The target was a nuclear transport factor 2 family protein from Gammaproteobacteria.

Target sequence: MTQWLENATQFFHECESAKGWDQCKQYVAPNAVFECQSGTYADVHTIEGYATKIAEVYHAVFRDGTDYVLEEVTHNEKGTIGFFGTSIIKHTGPGGPVAPNGNVAKSHFAYFLSPDENGKVARMIKVYDEAQTRSQLGWPAK

Starting antibody Fv, numbered sequentially along each chain: VH: QVQLQQSGAELVRPGTSVKVSCKASGYSINGLFMEWIKQRPGQGLEWIGVIDLVDNDANYNEKFRVKATLTADKSSSTAYMQLSSLTSDDSAVYFCARRRFEYWGQGTLVTVSA VL: DIVMTQAAPSVPVTPGESVSISCRSSKSLSRSGVIDELFWFLQRPGQSPQVLIYRYKNRASGVPDRFSGSGSGTAFTLRISRVEAEDVGVYYCMQGVQLPITFGSGTRLEIK

This is the structural model for those sequences.
């Protein structure tokens, strides 16, 4: 548990800091699965795809207008670890659905990470309120 | 890549106030908070507080709550720290830094002298 | 307030050898089973502090692999192998787990 908890926590921070797949891959199993029910991530099915997308979006659309706060970490006897936090994003750059408008979204999110037999992240489920996030940014509804 | 440029050294009299600025140029991830740190000559580091650059809301070390006021100017990417009712104990170098401490300003020397 | 203690104010070292710098916290820095906000900094004379280690064991960008961090709960160590002349300065630990953020008193690394 302790080493897996350390690996999962490192992955969480590196990924949410938009460090990109090259920095995250050391923590992740081959072909690890990503699941999220949002329209934003509808075509994203691997952790590699998610880490790449977050890095692209954060560095282009949000730039220096990003941060997050890790509020809670929970885990069960089967090794799934939940991370609960608050995302803070400001639309400062190009590439979003509207021109940069300086609007800020503060919204909760949760990650659930499950290991493979080697203690690498094999599955990630992300839960967040996409509609509320888009509303706060002044972005059209999906 | 962010650079944090602080205002120049200040020589001030006891009982007055001083305002130190910290201007960010460039960008980096996690740029929504600014930390302020005090270092007296030959001494260690003390945390003064942190300001949320979005909401202009600050959290202070209780030790500095009356001494320091943190503000930010949204339009110029500049954070400010005002020190009030200055005494010789306030003579120090003052640093700004990003919340995760990966970027620091160069420091502003404040000297309080009669 | 969490007190951060660096018991050694200075540590002499011969170039090429290894050294360890210790830091203790007055309370556990583990939050929900993880140590999250323990940092090590190097400050050279006349310069701003420079982060070396974040989250107790991760090297910051550009920091050589001869620097390593370790620890648990209340006891933390910065290890410097193959010490070089540019490693001279004051090393500080810092916790960000609980406000107010607090620093250790510093440990000066000196070449003998």
């Amino acid at each position: 548990m302790t080493q897996w908890l350390e690996n999962a926590t490192q992955f969480f921070h590196e990924c949410e800091s938009a460090k990109g797949w090259d920095q995250c891959k050391q923590y992740v199993a081959p072909n690890a699965v990503f699941e999220c029910q949002s329209g934003t991530y509808a075509d994203v099915h691997t952790i590699e795809g998610y880490a790449t997308k977050i890095a692209e979006v954060y560095h282009a659309v949000f730039r220096d207008g990003t941060d997050y706060v890790l509020e809670e970490v929970t885990h069960n006897e089967k090794g799934t670890i939940g991370f609960f936090g608050t995302s803070i994003i400001k639309h400062t750059g190009p590439g979003g659905p509207v021109a940069p408008n300086g609007n800020v979204a503060k919204s909760h999110f949760a990650y659930f990470l499950s290991p493979d037999e080697n203690g690498k992240v094999a599955r990630m489920i992300k839960v967040y309120d996409e509609a509320q996030t888009r509303s706060q940014l002044g972005w059209p509804a999906k | 890549q962010v650079q944090l440029q602080q205002s120049g050294a200040e020589l001030v009299r006891p009982g007055t106030s001083v305002k130190v600025s910290c201007k960010a140029s460039g960008y980096s991830i996690n740029g929504l908070f600014m930390e302020w740190i005090k270092q007296r000559p030959g001494q260690g580091l003390e945390w003064i507080g942190v300001i949320d650059l979005v909401d202009n809301d600050a959290n202070y070390n209780e030790k500095f709550r009356v001494k320091a006021t943190l503000t930010a100017d949204k339009s110029s990417s500049t954070a400010y720290m005002q020190l009030s009712s200055l005494t010789s104990d306030d003579s120090a170098v003052y640093f700004c830094a990003r919340r995760r401490f990966e970027y620091w300003g160069q420091g502003t020397l404040v000297t309080v002298s009669a | 307030d969490i007190v951060m203690t660096q018991a050694a104010p200075s540590v002499p070292v011969t170039p090429g050898e290894s050294v360890s710098i210790s830091c203790r916290s007055s309370k556990s820095l583990s939050r929900s089973g993880v140590i999250d906000e323990l940092f090590w900094f190097l400050q050279r004379p006349g310069q701003s502090p420079q982060v070396l280690i974040y989250r107790y064991k991760n090297r910051a960008s550009g920091v050589p692999d001869r620097f390593s961090g370790s620890g648990s709960g209340t006891a933390f160590t910065l290890r410097i192998s193959r010490v070089e002349a540019e490693d001279v300065g004051v090393y500080y630990c810092m916790q960000g787990v609980q406000l107010p953020i607090t620093f250790g008193s510093g440990t000066r690394l000196e070449i003998k």

All structures and outcomes were computed rather than measured, with each mutation judged from its predicted interface.

Trial 1 combined VH Phe33 to Pro with VH Arg99 to Lys and came out far behind the starting design, the initial reference, in the prediction. Phe33 in CDR-H1 had rested against target Asp67 and Ile88, while Arg99 in CDR-H3 had formed a salt bridge with target Asp67 and a hydrogen bond to the backbone of target Tyr68. The variant could not be placed reliably. Losing the aromatic ring, constraining the loop or replacing the guanidinium group could each have been responsible.

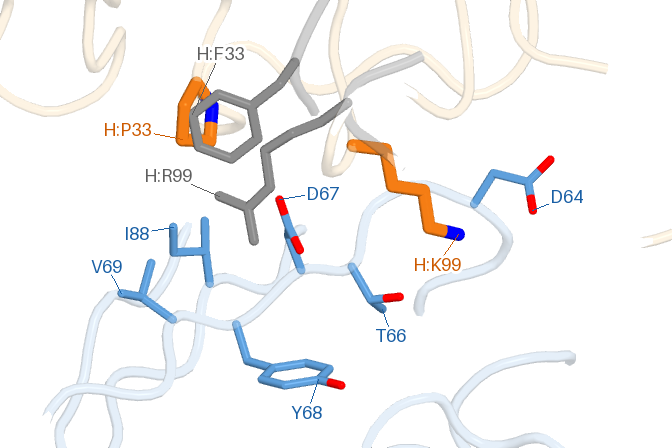
VH Phe33 to Pro and Arg99 to Lys are shown with old side chains gray, new ones orange and target residues, including Asp67, Tyr68 and Ile88, blue. Each close-up shows one of several predicted models, with close polar atoms joined by dashes; the text counts only contacts that most of the models share.

Trial 2, VL Arg31 to Ile in CDR-L1, gave a large predicted loss. The arginine had made no stable contact with the target, yet the variant had no dependable binding position. The contacts did not explain this.

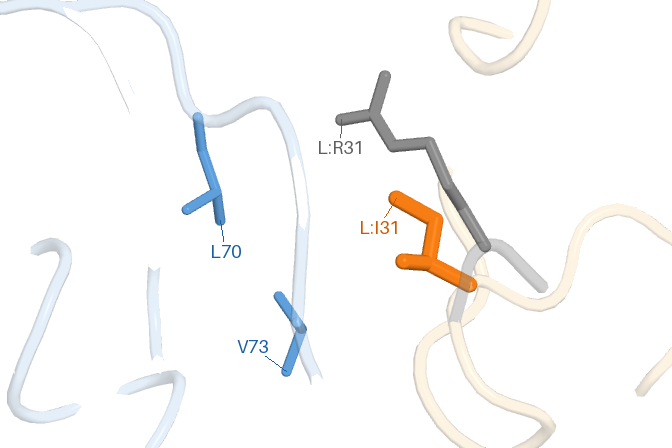
VL Arg31 to Ile is shown with target Leu70 and Val73.

Trial 3 changed VH Tyr27 to Phe and was predicted to bind much worse. This CDR-H1 tyrosine had lain against target Arg63, and without its hydroxyl no convincing complex emerged. The polar tip apparently mattered, although it had no identified hydrogen bond to the target in the reference.

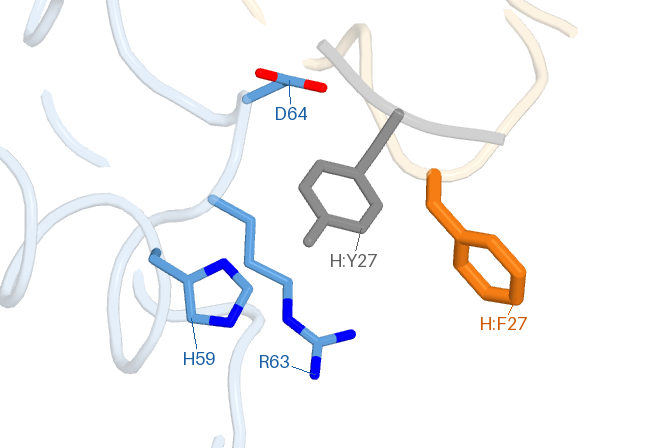
VH Tyr27 to Phe appears with target His59, Arg63 and Asp64.

In trial 4, VL Ile35 to Ser left predicted binding essentially unchanged and was not kept. The CDR-L1 isoleucine had only grazed target Glu6, whereas serine settled against target Thr9. Elsewhere, VH Asn30 lost a hydrogen bond to target Thr66. A small polar residue thus seemed tolerable here.

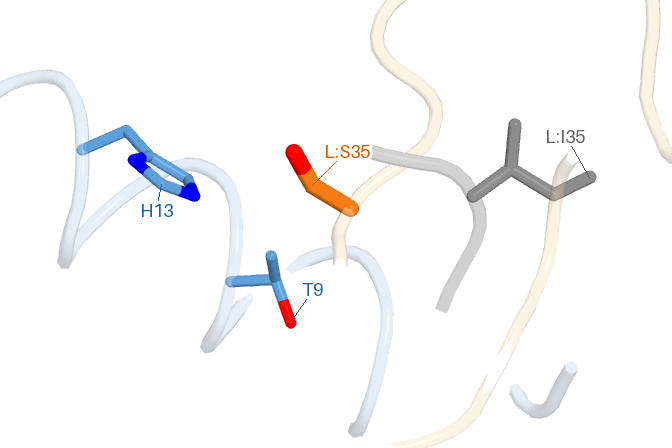
VL Ile35 to Ser is drawn with target Thr9 and His13.

Trial 5, VH Tyr27 to Gly, was predicted to impair binding severely. It removed the side chain that had met target Arg63, and the binder's placement became uncertain. Glycine also loosens a loop, but the similar result with phenylalanine suggested a need for the complete tyrosine side chain.

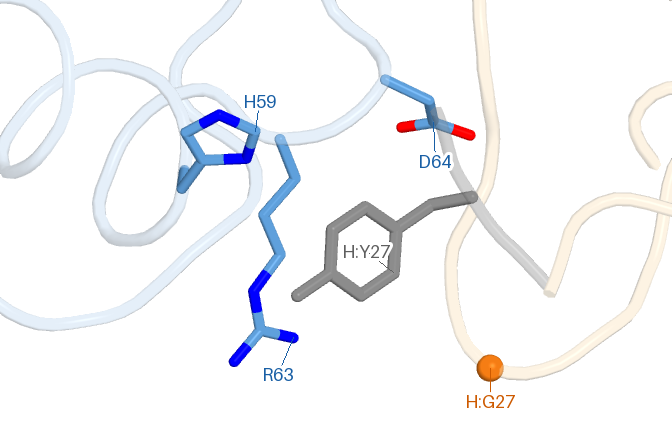
VH Tyr27 to Gly is overlaid on the earlier pose with target His59, Arg63 and Asp64.

Trial 6 paired VH Asn30 to Gly with VL Val34 to Leu and came out ahead in the prediction. In CDR-H1, glycine kept the backbone-to-backbone hydrogen bond with target Thr66 but gave up asparagine's other bond to that residue and its contact with target Asp67. In CDR-L1, the longer leucine retained target Leu5 and Thr9 and also reached Val73. The binder shifted, and VH Tyr27 gained contacts with target Tyr58 and Gly65 and a hydrogen bond to Thr66. Meanwhile VH Ile29 left target Ala18 and Tyr58, and VH Gly31 lost its backbone bond to target Thr66. Better hydrophobic coverage or a more adaptable loop may have helped, but neither mutation was tested alone. Both entered the new reference.

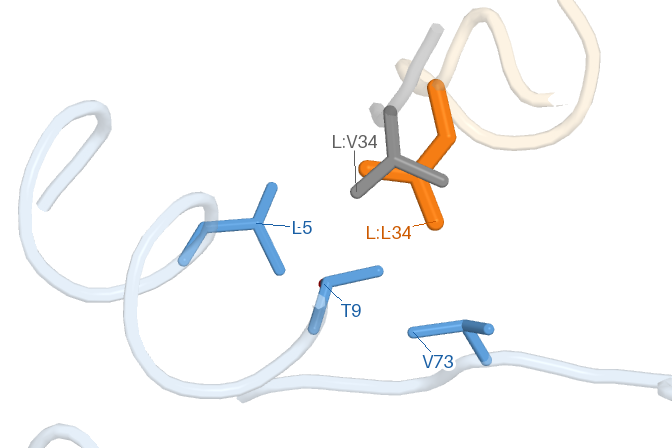
VL Val34 to Leu is shown with target Leu5, Thr9 and Val73.

Trial 7 combined VH Ile29 to Glu with VH Arg99 to His, for a large predicted loss. Ile29 in CDR-H1 had nestled against target Ser17, Asp67 and Tyr68, and VH Arg99 had paired with that same aspartate. No reliable complex was obtained. Adding a negative charge near the aspartate while swapping its partner for a mostly neutral histidine was plausibly unfavorable, though the effects could not be separated.

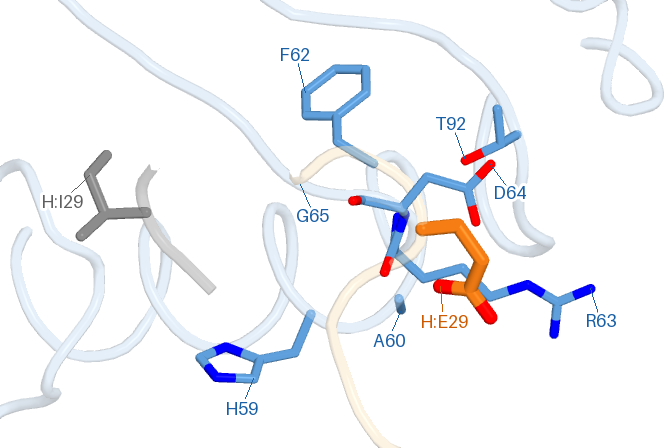
VH Ile29 to Glu is overlaid on the earlier pose with target residues including His59, Arg63 and Asp64.

Trial 8 applied VL Arg31 to Ile to the current reference and was predicted to improve binding. Neither side chain touched the target consistently. Elsewhere, VH Leu32 traded target Thr66 for Ile89, and target His13 met VH Arg100 and VL Tyr54 instead of VL Arg55. The benefit was presumably indirect, and the contrast with trial 2 showed how strongly a mutation's effect could depend on the surrounding sequence. This variant became the reference.

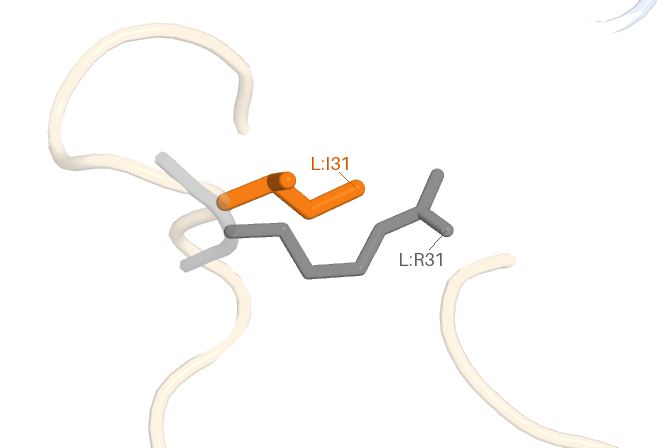
VL Arg31 to Ile is shown with no target residue close enough to draw.

Trial 9, VL Ser32 to Glu in CDR-L1, fell far behind in the prediction. Both residues merely brushed target Val73, but the contacts with target His13 and Ile89 gained in trial 8 disappeared, and VL Arg55 returned to His13. The larger, charged side chain may have disturbed how the binder sat.

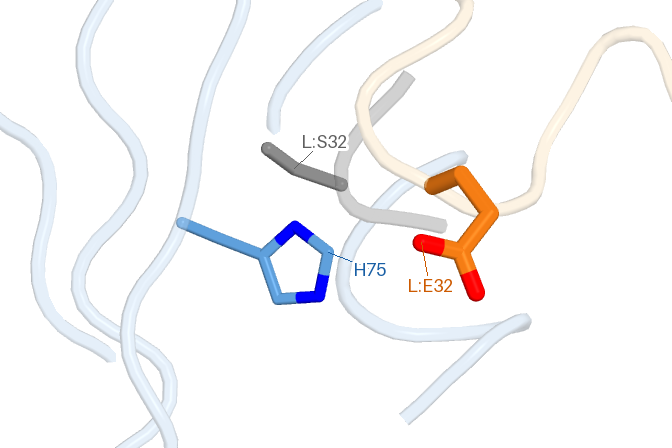
VL Ser32 to Glu appears with target His75, with the old binder laid onto the new pose.

Trial 10 joined VL Ser32 to Glu with VL Gln98 to Arg and was predicted to bind far worse. The serine had scarcely reached target Val73 and the CDR-L3 glutamine had no persistent target partner, yet the variant's position was unresolved. Given trial 9, the glutamate alone could have sufficed.

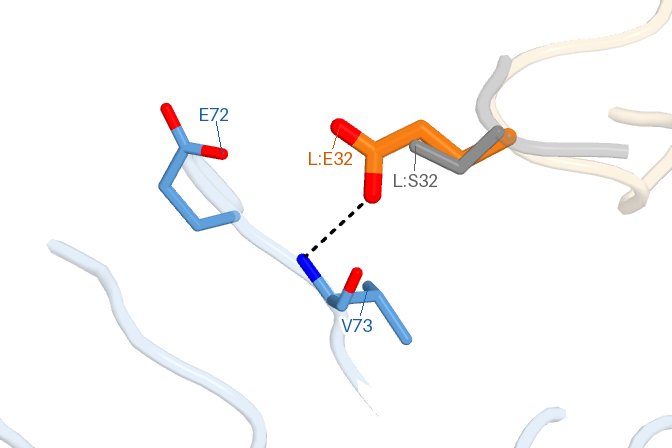
VL Ser32 to Glu is drawn with target Glu72 and Val73.

In trial 11, VL Ile35 to Leu produced a predicted loss. Isoleucine by now lay against target Thr9, as did its replacement, so the contacts offered no explanation. Since serine had been tolerated in the starting design, leucine's shape was a likelier cause than a strict need for isoleucine.

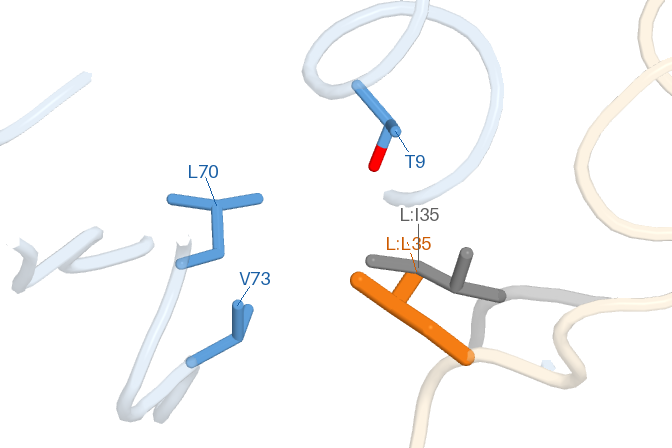
VL Ile35 to Leu is shown with target Thr9, Leu70 and Val73.

Trial 12, VH Ile29 to Phe, was predicted to impair binding greatly. The ring kept isoleucine's contacts with target Ser17, Asp67 and Tyr68 and added His13 and Thr66, while VH Arg100 lost touch with target His13. The extra bulk may have crowded the site even as it touched more of the target.

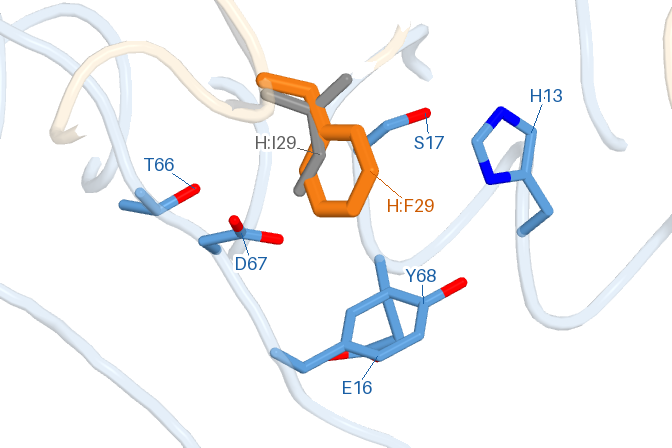
VH Ile29 to Phe appears with target residues including His13, Ser17, Asp67 and Tyr68.

Trial 13 combined VL Ile35 to Leu with VL Pro100 to Thr and came out behind in the prediction. Leucine kept target Thr9 and reached Val73, while neither proline nor threonine in CDR-L3 engaged the target steadily. VH Leu32 regained target Thr66, but VH Asp52 lost its salt bridge to target Lys106. The outcome resembled that of leucine alone, so threonine offered no evident rescue.

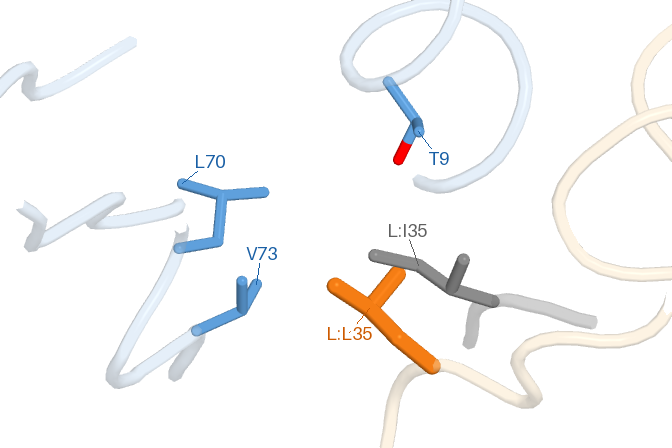
VL Ile35 to Leu is drawn with target Thr9, Leu70 and Val73.

Trial 14 tested VL Gln98 to Arg alone and brought a large predicted loss. Neither residue had a lasting target contact. However, VH Glu102 lost its salt bridge to target Lys19, VL Asn58 lost its packing against target Gln10, and target His13 passed from VH Arg100 to VL Arg55. The added length or charge probably acted indirectly.

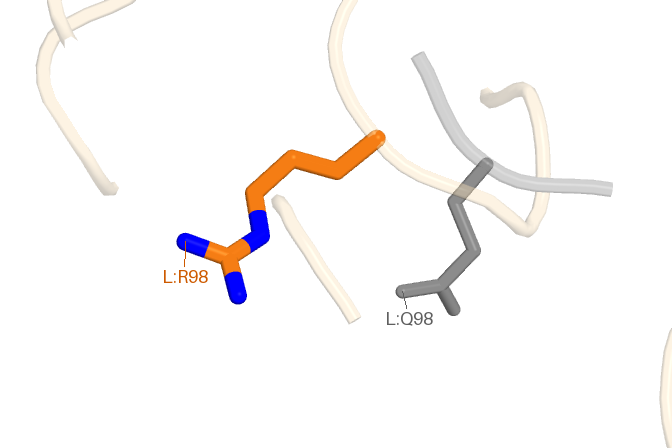
VL Gln98 to Arg is shown with no target residue within drawing range.

With trial 15, VH Ser28 to Thr in CDR-H1, the design was predicted to bind much worse. Both residues only skimmed target Gly65 and Thr66, leaving no local explanation for the cost of a methyl group. Target His13 again switched from VH Arg100 to VL Arg55, a possible sign of altered seating.

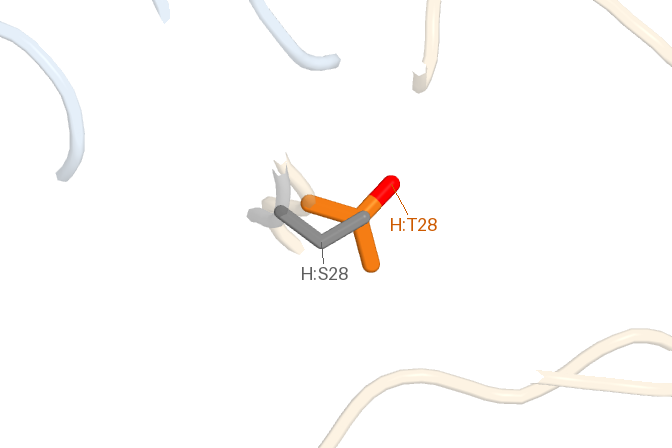
VH Ser28 to Thr appears with no target residue near enough to draw.

Trial 16, VH Arg99 to Met, came out far behind in the prediction. Arginine had formed a salt bridge with target Asp67, which the long but uncharged methionine could not supply, and no trustworthy complex resulted. This isolated change suggested that the charged interaction mattered.

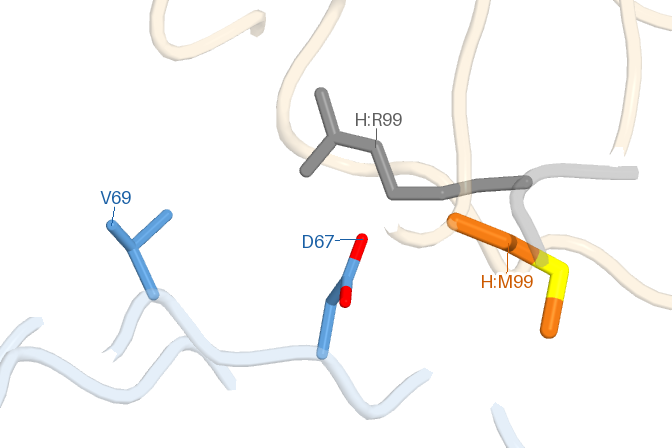
VH Arg99 to Met is shown with target Asp67 and Val69.

The best design was the reference from trial 8, carrying VH Asn30 to Gly, VL Arg31 to Ile and VL Val34 to Leu. It was predicted to bind far better than the start, with moderate confidence in the modelled interface.

Final sequence: VH: QVQLQQSGAELVRPGTSVKVSCKASGYSIGGLFMEWIKQRPGQGLEWIGVIDLVDNDANYNEKFRVKATLTADKSSSTAYMQLSSLTSDDSAVYFCARRRFEYWGQGTLVTVSA VL: DIVMTQAAPSVPVTPGESVSISCRSSKSLSISGLIDELFWFLQRPGQSPQVLIYRYKNRASGVPDRFSGSGSGTAFTLRISRVEAEDVGVYYCMQGVQLPITFGSGTRLEIK

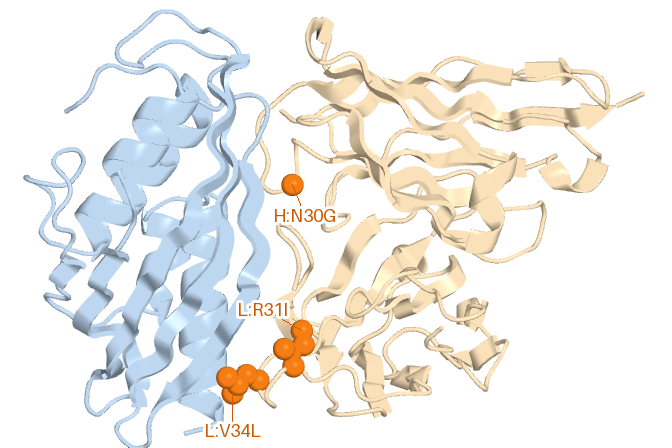
The whole final complex is shown with the target pale blue, the binder pale orange and side chains that differ from the start as orange spheres.

Overall, the predictions favored a binder anchored around the target strand from Thr66 to Tyr68. Arginines at VH 99 and 100 paired with target Asp67, and VH Gly30 bonded to the strand's backbone. Around them sat a tyrosine at VH 27 for packing and hydrogen bonding, a compact aliphatic residue at VH 29, and hydrophobic VH Leu32 and Phe33 over target Ile88. Acidic VH Asp52 and Asp55 met target Lys106, and VH Glu102 met target Lys19.

In VL, the favored design placed Leu34 against target Leu5 and Val73, and Ile35 against target Thr9. Polar and basic side chains from VL Tyr54 to Asn58 bonded with target Glu6, Gln10 and Glu14. VL Ile31 was favored only after the mutations of trial 6.

The predictions argued against trimming VH Tyr27, neutralizing VH Arg99, enlarging VH Ser28 or Ile29, or introducing glutamate at VL 32, leucine at VL 35 or arginine at VL 98. Even loop positions with little or no target contact could carry a large predicted cost.